The target is Immunity protein 8 from Cytophagales. The site is a face of beta strands with neighbouring loops, mixing acidic, aromatic and aliphatic side chains.

Target sequence: MLFSFTSPDIKVTIEAYFNDAGGLVVDGYDIGKSVEDYFGDSDYEYVLTVPQPEVAKLYTLFSLPLNERSALLRHLQSQFNTHHCYSDIKSFLEKNQVHYESFSWN

Starting design, a helical minibinder of 89 residues: SKNAILEEIYREARLISNRTARRAVWRILNVNGVTALSEEDLREVLPHLEDARRELEALERRGASLEELMEAVERFGAIVRRIRERAQQ

Folding the sequences together gives this model.
Amino acid sequence: MLFSFTSPDIKVTIEAYFNDAGGLVVDGYDIGKSVEDYFGDSDYEYVLTVPQPEVAKLYTLFSLPLNERSALLRHLQSQFNTHHCYSDIKSFLEKNQVHYESFSWN
Amino acid sequence: SKNAILEEIYREARLISNRTARRAVWRILNVNGVTALSEEDLREVLPHLEDARRELEALERRGASLEELMEAVERFGAIVRRIRERAQQ
């Protein structure tokens, strides 16, 4: 869990985890009245995936032991834990030339 | 191209009307790492997703329970897992 927020008008959940191919996923889900008012649908889903070969760059960038997944996830949680964390991660990846795929719906 | 097929897959998933089923399908795609599949394997995933979406729509029109909807989602998930495991050999 990178960020979780709940109010009467919106629930935001942003998680980081590894997929079965060894890629790093940042998976966001916004639900509620505020989302419905803005998008016309109560759900907003967004995801980015750092493919397995690119994940190695993150261990180096964060000065972590290679392939220590729990260490990487804990580091992301410590550095990217606000409601901006999805966009902050995207900016970080782009700045450091780490490739990722992303999909979002509006 | 591979990217175009990925976009079609995520778009098809977004068209699922039931919130719980849509989220579960989204999680299946993300957890199985479909972005790592070859173009050939993605072209196999897409029609199965289209079939799952149509099945979910038909189930909702008949007033099926959430449990029945999730069973259809899990059948799709099993197909995706099989394709991924075959690709990894």

All structures and effects on binding here are a prediction model's presumably sensible estimates, not measurements. Each design makes one mutation in the reference, the best binder so far, and is compared with it.

What does R84->H do in helix 4?

Result: Predicted binding is weaker. Arginine lies against target D20 and forms a salt bridge with it, whereas histidine rests on target A21. Binder Q88 also loses its hydrogen bond to the target D20 backbone. The shorter, mostly neutral side chain probably cannot replace the charge pair.

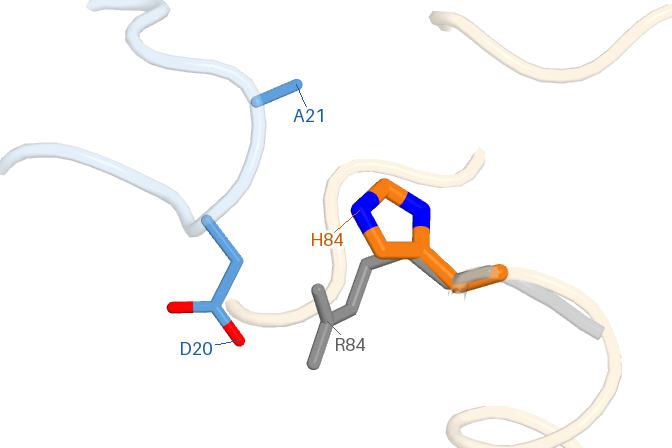
R84->H, with the old side chain gray, the new one orange, and target D20 and A21 blue. The close-ups each come from a single predicted structure, whose polar contacts are dashed; the text follows the consensus of the predictions, so the two can differ.

How does N3->R fare in helix 1?

Result: Predicted binding is stronger, and this design becomes the reference. Asparagine only grazes target E101. Arginine forms a salt bridge with it, hydrogen-bonds to the target S102 backbone and lies on target F103. Its reach and charge seem to outweigh the packing that binder Y10 and W26 lose on target W105.

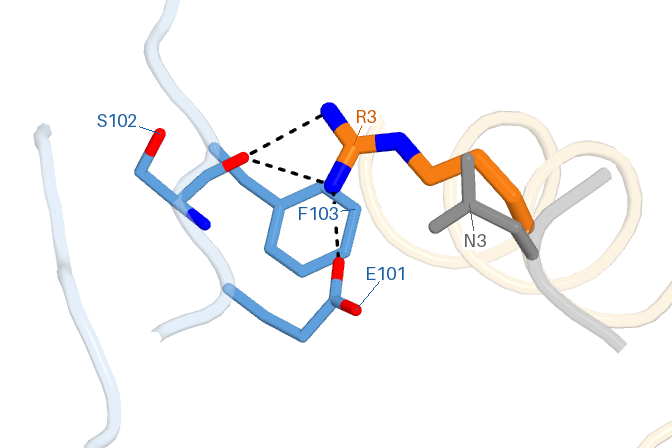
N3->R beside target E101, S102 and F103.

What follows from I5->L in helix 1?

Result: Predicted binding is about the same, so I5 stays. Neither of these similar hydrophobic residues keeps a contact with the target.

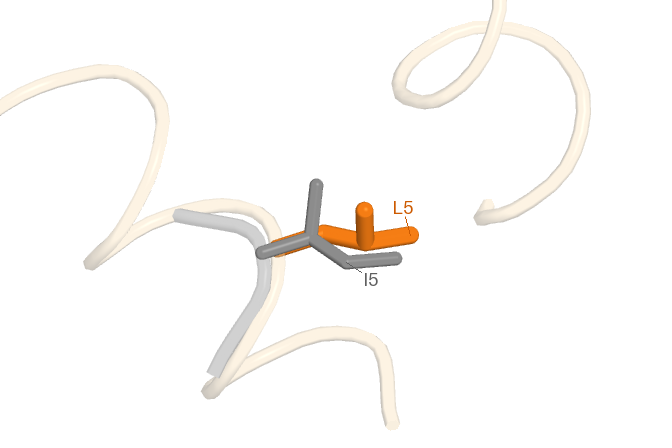
I5->L, with no target residue near enough to draw.

What happens with A36->Y in a binder loop?

Result: Predicted binding is much weaker. Alanine just brushes target A21, while tyrosine presses against target A21, G23 and P51 and hydrogen-bonds to the target Q52 backbone. Binder V31, however, loses its packing on target Y17, so fitting the ring may disturb the neighbouring interface.

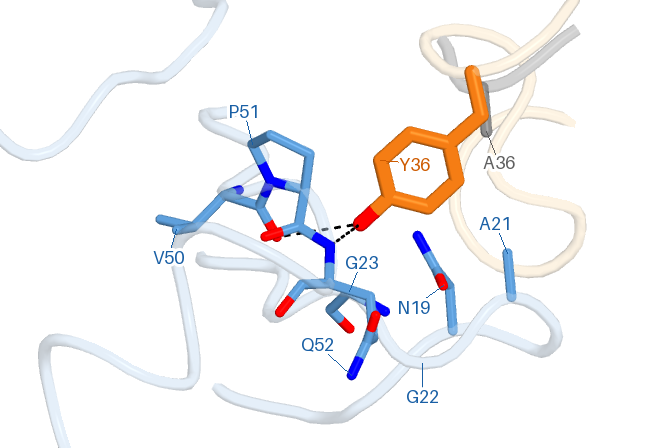
A36->Y among target residues including A21, G23, P51 and Q52.

How does G33->D affect the same loop?

Result: It makes predicted binding much weaker. Glycine lightly touches target N19 and A21. With aspartate the binder cannot be placed reliably, so its contacts are unknown. The turn may need glycine's backbone freedom, or may not tolerate a negative charge near this acidic surface.

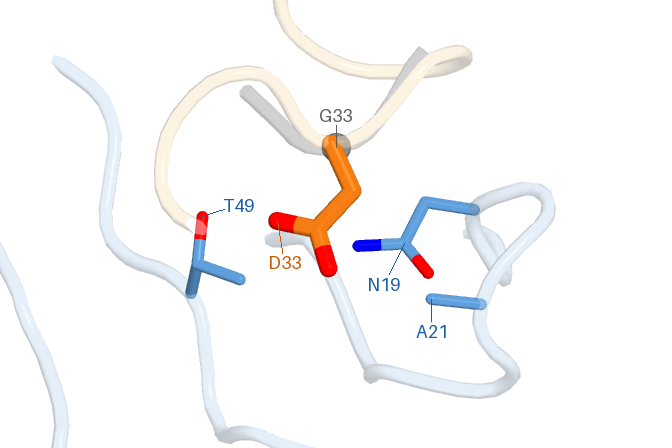
G33->D near target N19, A21 and T49.

What about V31->N in helix 2?

Result: Predicted binding hardly changes, and V31 stays. Packing on target Y17 is lost, but the backbone-to-backbone hydrogen bond with target D20 survives, which may explain the tolerance.

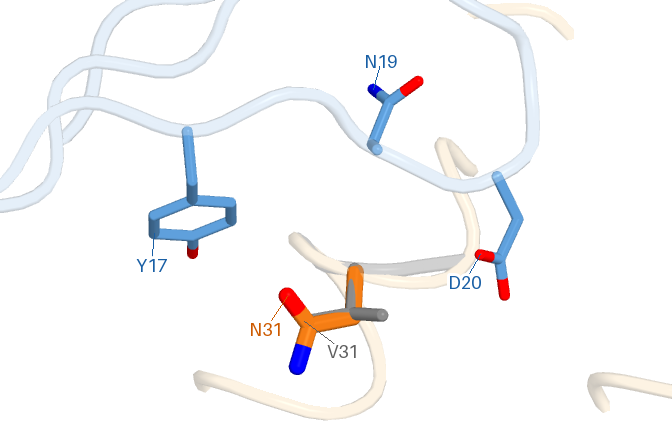
V31->N beside target Y17, N19 and D20.

What does R14->K do in helix 1?

Result: The design is about level in predicted binding, so R14 stays. Both residues lie against target W105. Lysine adds a salt bridge to target D41 while binder R19 loses its bridge to target D43, perhaps an even trade.

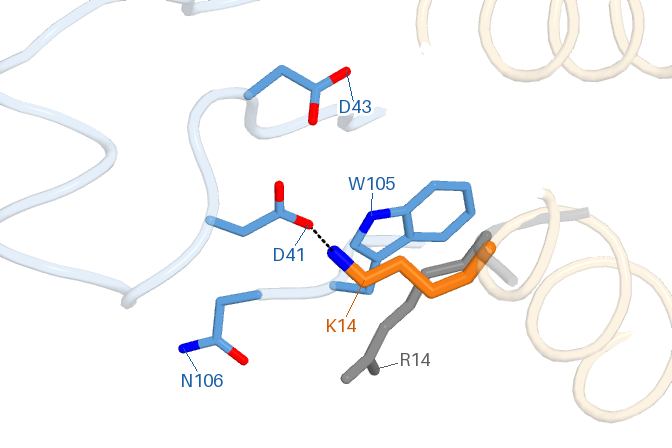
R14->K with target D41, D43, W105 and N106.

How does Q88->L fare in helix 4?

Result: Predicted binding is essentially unchanged, and Q88 stays. Glutamine only skims target D20 and A21 in the reference, and leucine makes no lasting contact, so little seems to be at stake.

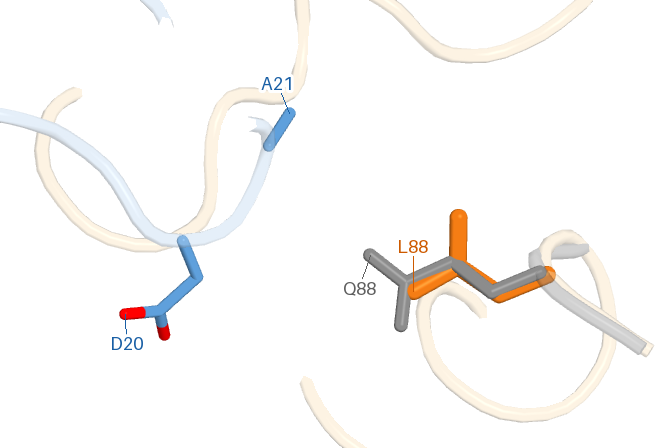
Q88->L near target D20 and A21.

What comes of L6->Y in helix 1?

Result: This design has weaker predicted binding. Leucine sits against target F103, whereas tyrosine merely grazes target E101. Binder R3 also loses its packing on target F103, suggesting that the larger, more polar ring fits this hydrophobic patch poorly.

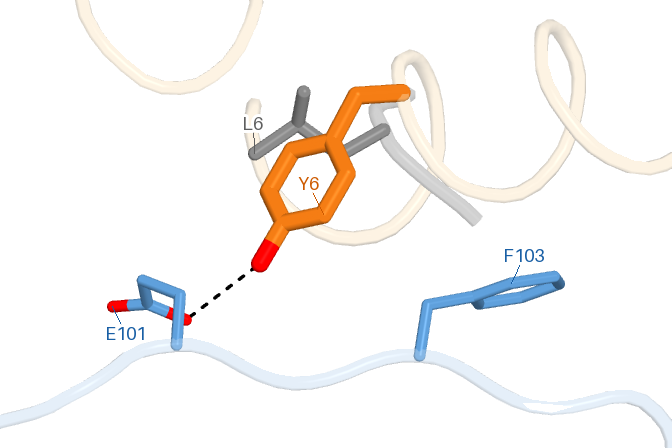
L6->Y beside target E101 and F103.

What happens with N30->Y in helix 2?

Result: Predicted binding is far weaker. Asparagine hydrogen-bonds to target D27 and rests on target V47, but tyrosine yields no trustworthy arrangement of the complex. A bulky ring probably lacks room at this central position.

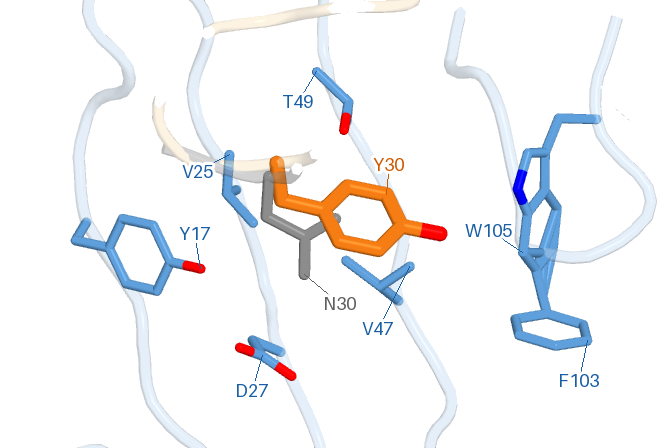
N30->Y among target residues including Y17, V25, D27 and V47.

What happens with N30->A at the same position?

Result: Predicted binding stays about the same, and N30 is retained. Alanine gives up the hydrogen bond and only brushes target Y17, N19, V25 and V47. Taken with the tyrosine design, this suggests that small size matters more here than the bond.

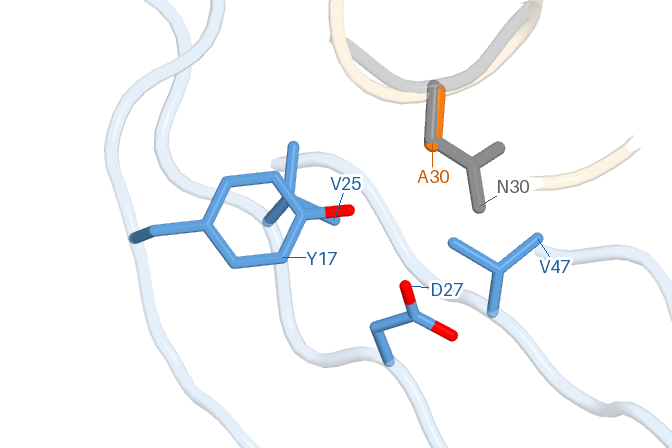
N30->A with target Y17, V25, D27 and V47.

What does T35->V do in the loop after helix 2?

Result: The mutation gives stronger predicted binding and joins N3->R in the reference. Threonine scarcely meets target T49, E101 and F103, while valine settles against target T49 and E101. Replacing a hydroxyl with a methyl probably improves packing without adding much bulk.

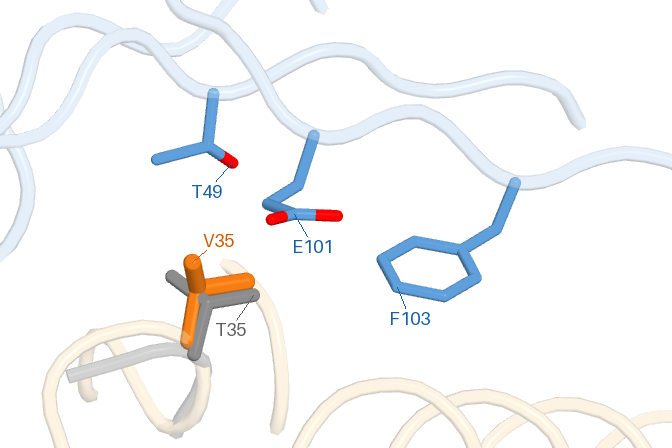
T35->V beside target T49, E101 and F103.

How does Y10->F play out in helix 1?

Result: Predicted binding becomes weaker. The ring stays on target F103 and adds contact with target W105. Elsewhere, target D27 gains a hydrogen bond from binder W26 but loses its salt bridges with binder R23 and R27 and its hydrogen bond with binder N30. Removing the hydroxyl may unsettle this polar network indirectly.

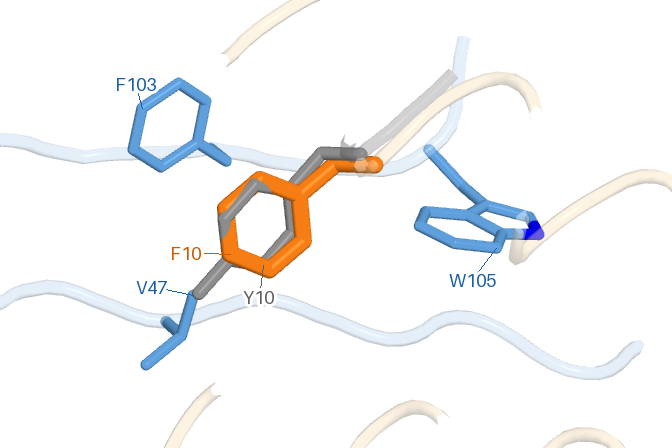
Y10->F with target V47, F103 and W105.

What about R23->E in helix 2?

Result: Much weaker binding is predicted. Arginine forms a salt bridge with target D27 and lies on target Y29. With glutamate, the binder's placement is uncertain. Repulsion from target D27 and nearby acids is a likely cause.

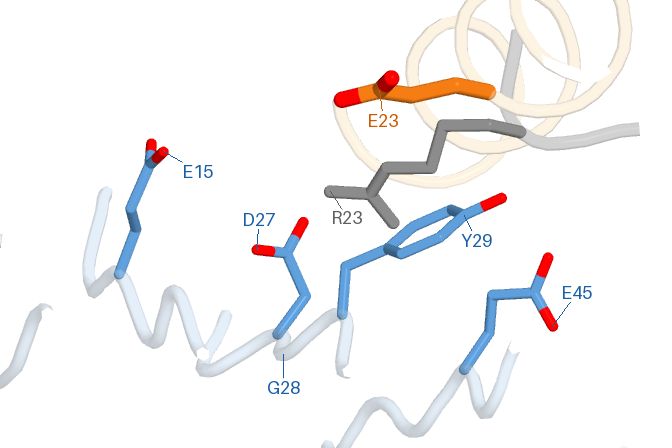
R23->E near target E15, D27, Y29 and E45.

What follows from N32->T at the end of helix 2?

Result: Predicted binding is stronger, so the reference takes this mutation too. Both residues only graze target D20 and A21, and binder Q88 loses a hydrogen bond to the target D20 backbone that had returned with T35->V. The contacts do not explain the gain.

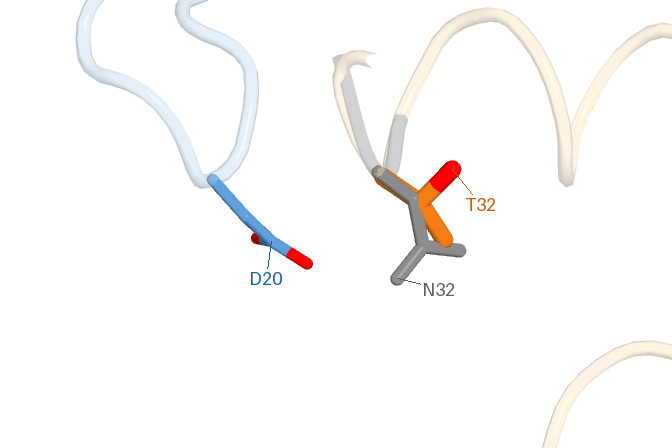
N32->T beside target D20.

How does L66->Q fare in helix 4?

Result: There is little change in predicted binding, and L66 stays. Neither the hydrophobic nor the polar side chain engages the target steadily.

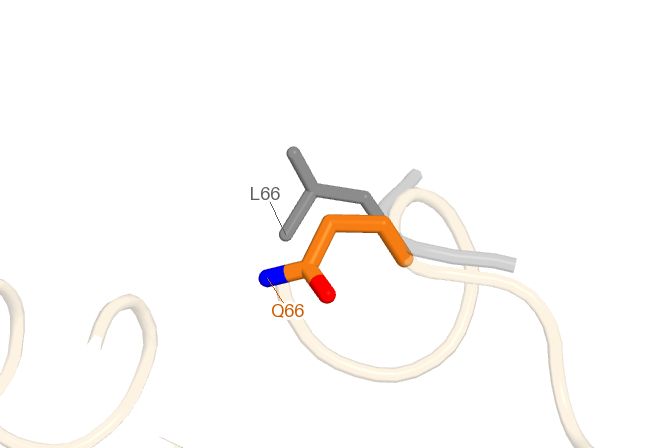
L66->Q, with no target residue close enough to show.

What does R43->Y do in helix 3?

Result: Predicted binding is much the same, so binder R43 stays. The position has no persistent target contact with either a charged or an aromatic side chain.

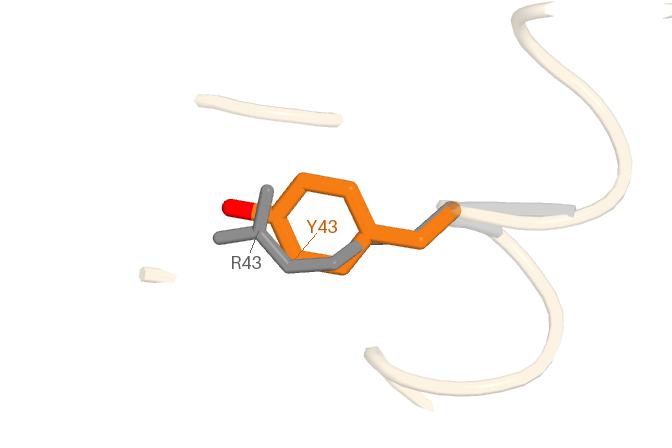
R43->Y, with no target residue within drawing range.

What comes of A36->L in the loop after helix 2?

Result: The design is far weaker in predicted binding. Leucine packs against target A21 and P51, where alanine made little contact. Meanwhile, binder R22 and R23 lose salt bridges to target D41 and D27 respectively, and binder W26 leaves target F103. As with tyrosine, bulk here appears to gain local contact at the expense of the wider fit.

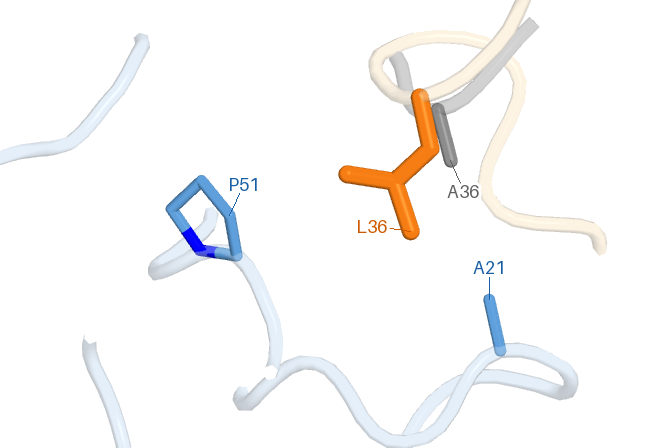
A36->L beside target A21 and P51.

How does R23->K fare in helix 2?

Result: Predicted binding is weaker. Lysine stays on target Y29 but loses the salt bridge to target D27 and the packing on target E45. Together with the glutamate design, this suggests that positive charge helps, but that arginine's reach and flat guanidinium group matter too.

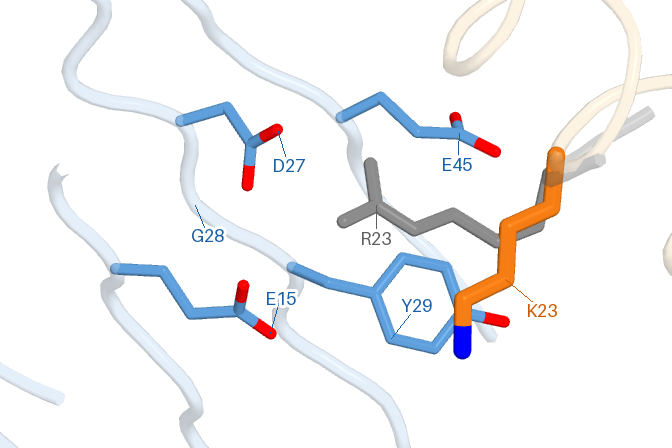
R23->K near target E15, D27, Y29 and E45.

The best design overall is N3->R + N32->T + T35->V, with much stronger predicted binding than the start and a confidently modelled interface.

Its sequence: SKRAILEEIYREARLISNRTARRAVWRILNVTGVVALSEEDLREVLPHLEDARRELEALERRGASLEELMEAVERFGAIVRRIRERAQQ

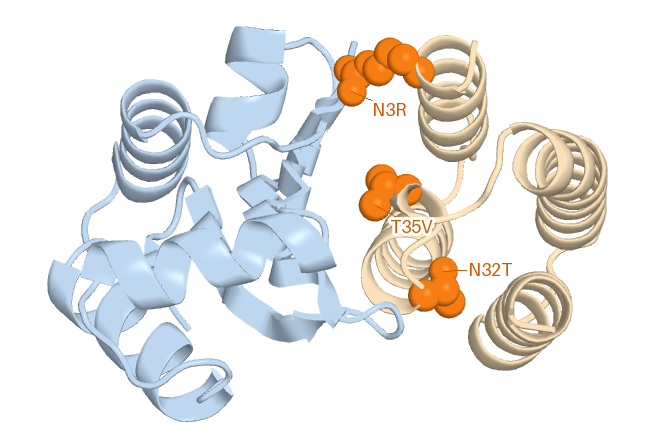
The whole final complex, with the target pale blue, the binder pale orange and the side chains of N3->R + N32->T + T35->V as orange spheres.

What does this target want from a binder?

The predictions favor arginines facing the target's acids: binder R3 at target E101, binder R23 at target D27 and binder R84 at target D20. Binder R14, R22 and R27 also form salt bridges; of these, only R14 is varied, and lysine serves about as well.

They also favor close packing on the strands. Binder L6 and Y10, each preferred to the alternative tried, cover target F103, and the unvaried binder W26 spans target E45, V47, F103 and S104. Binder position 35 prefers valine, against target T49, and position 32 prefers threonine, for unclear reasons. Binder position 30 accepts asparagine or alanine, and position 31 keeps its backbone bond to target D20 with valine or asparagine.

In the binder, the predictions argue against bulk at positions 30 and 36, acids at 23 and 33, and even lysine in place of R23. The mutations tried away from the interface make little difference, and new contacts seem a poor bargain when they disrupt the network around target D27.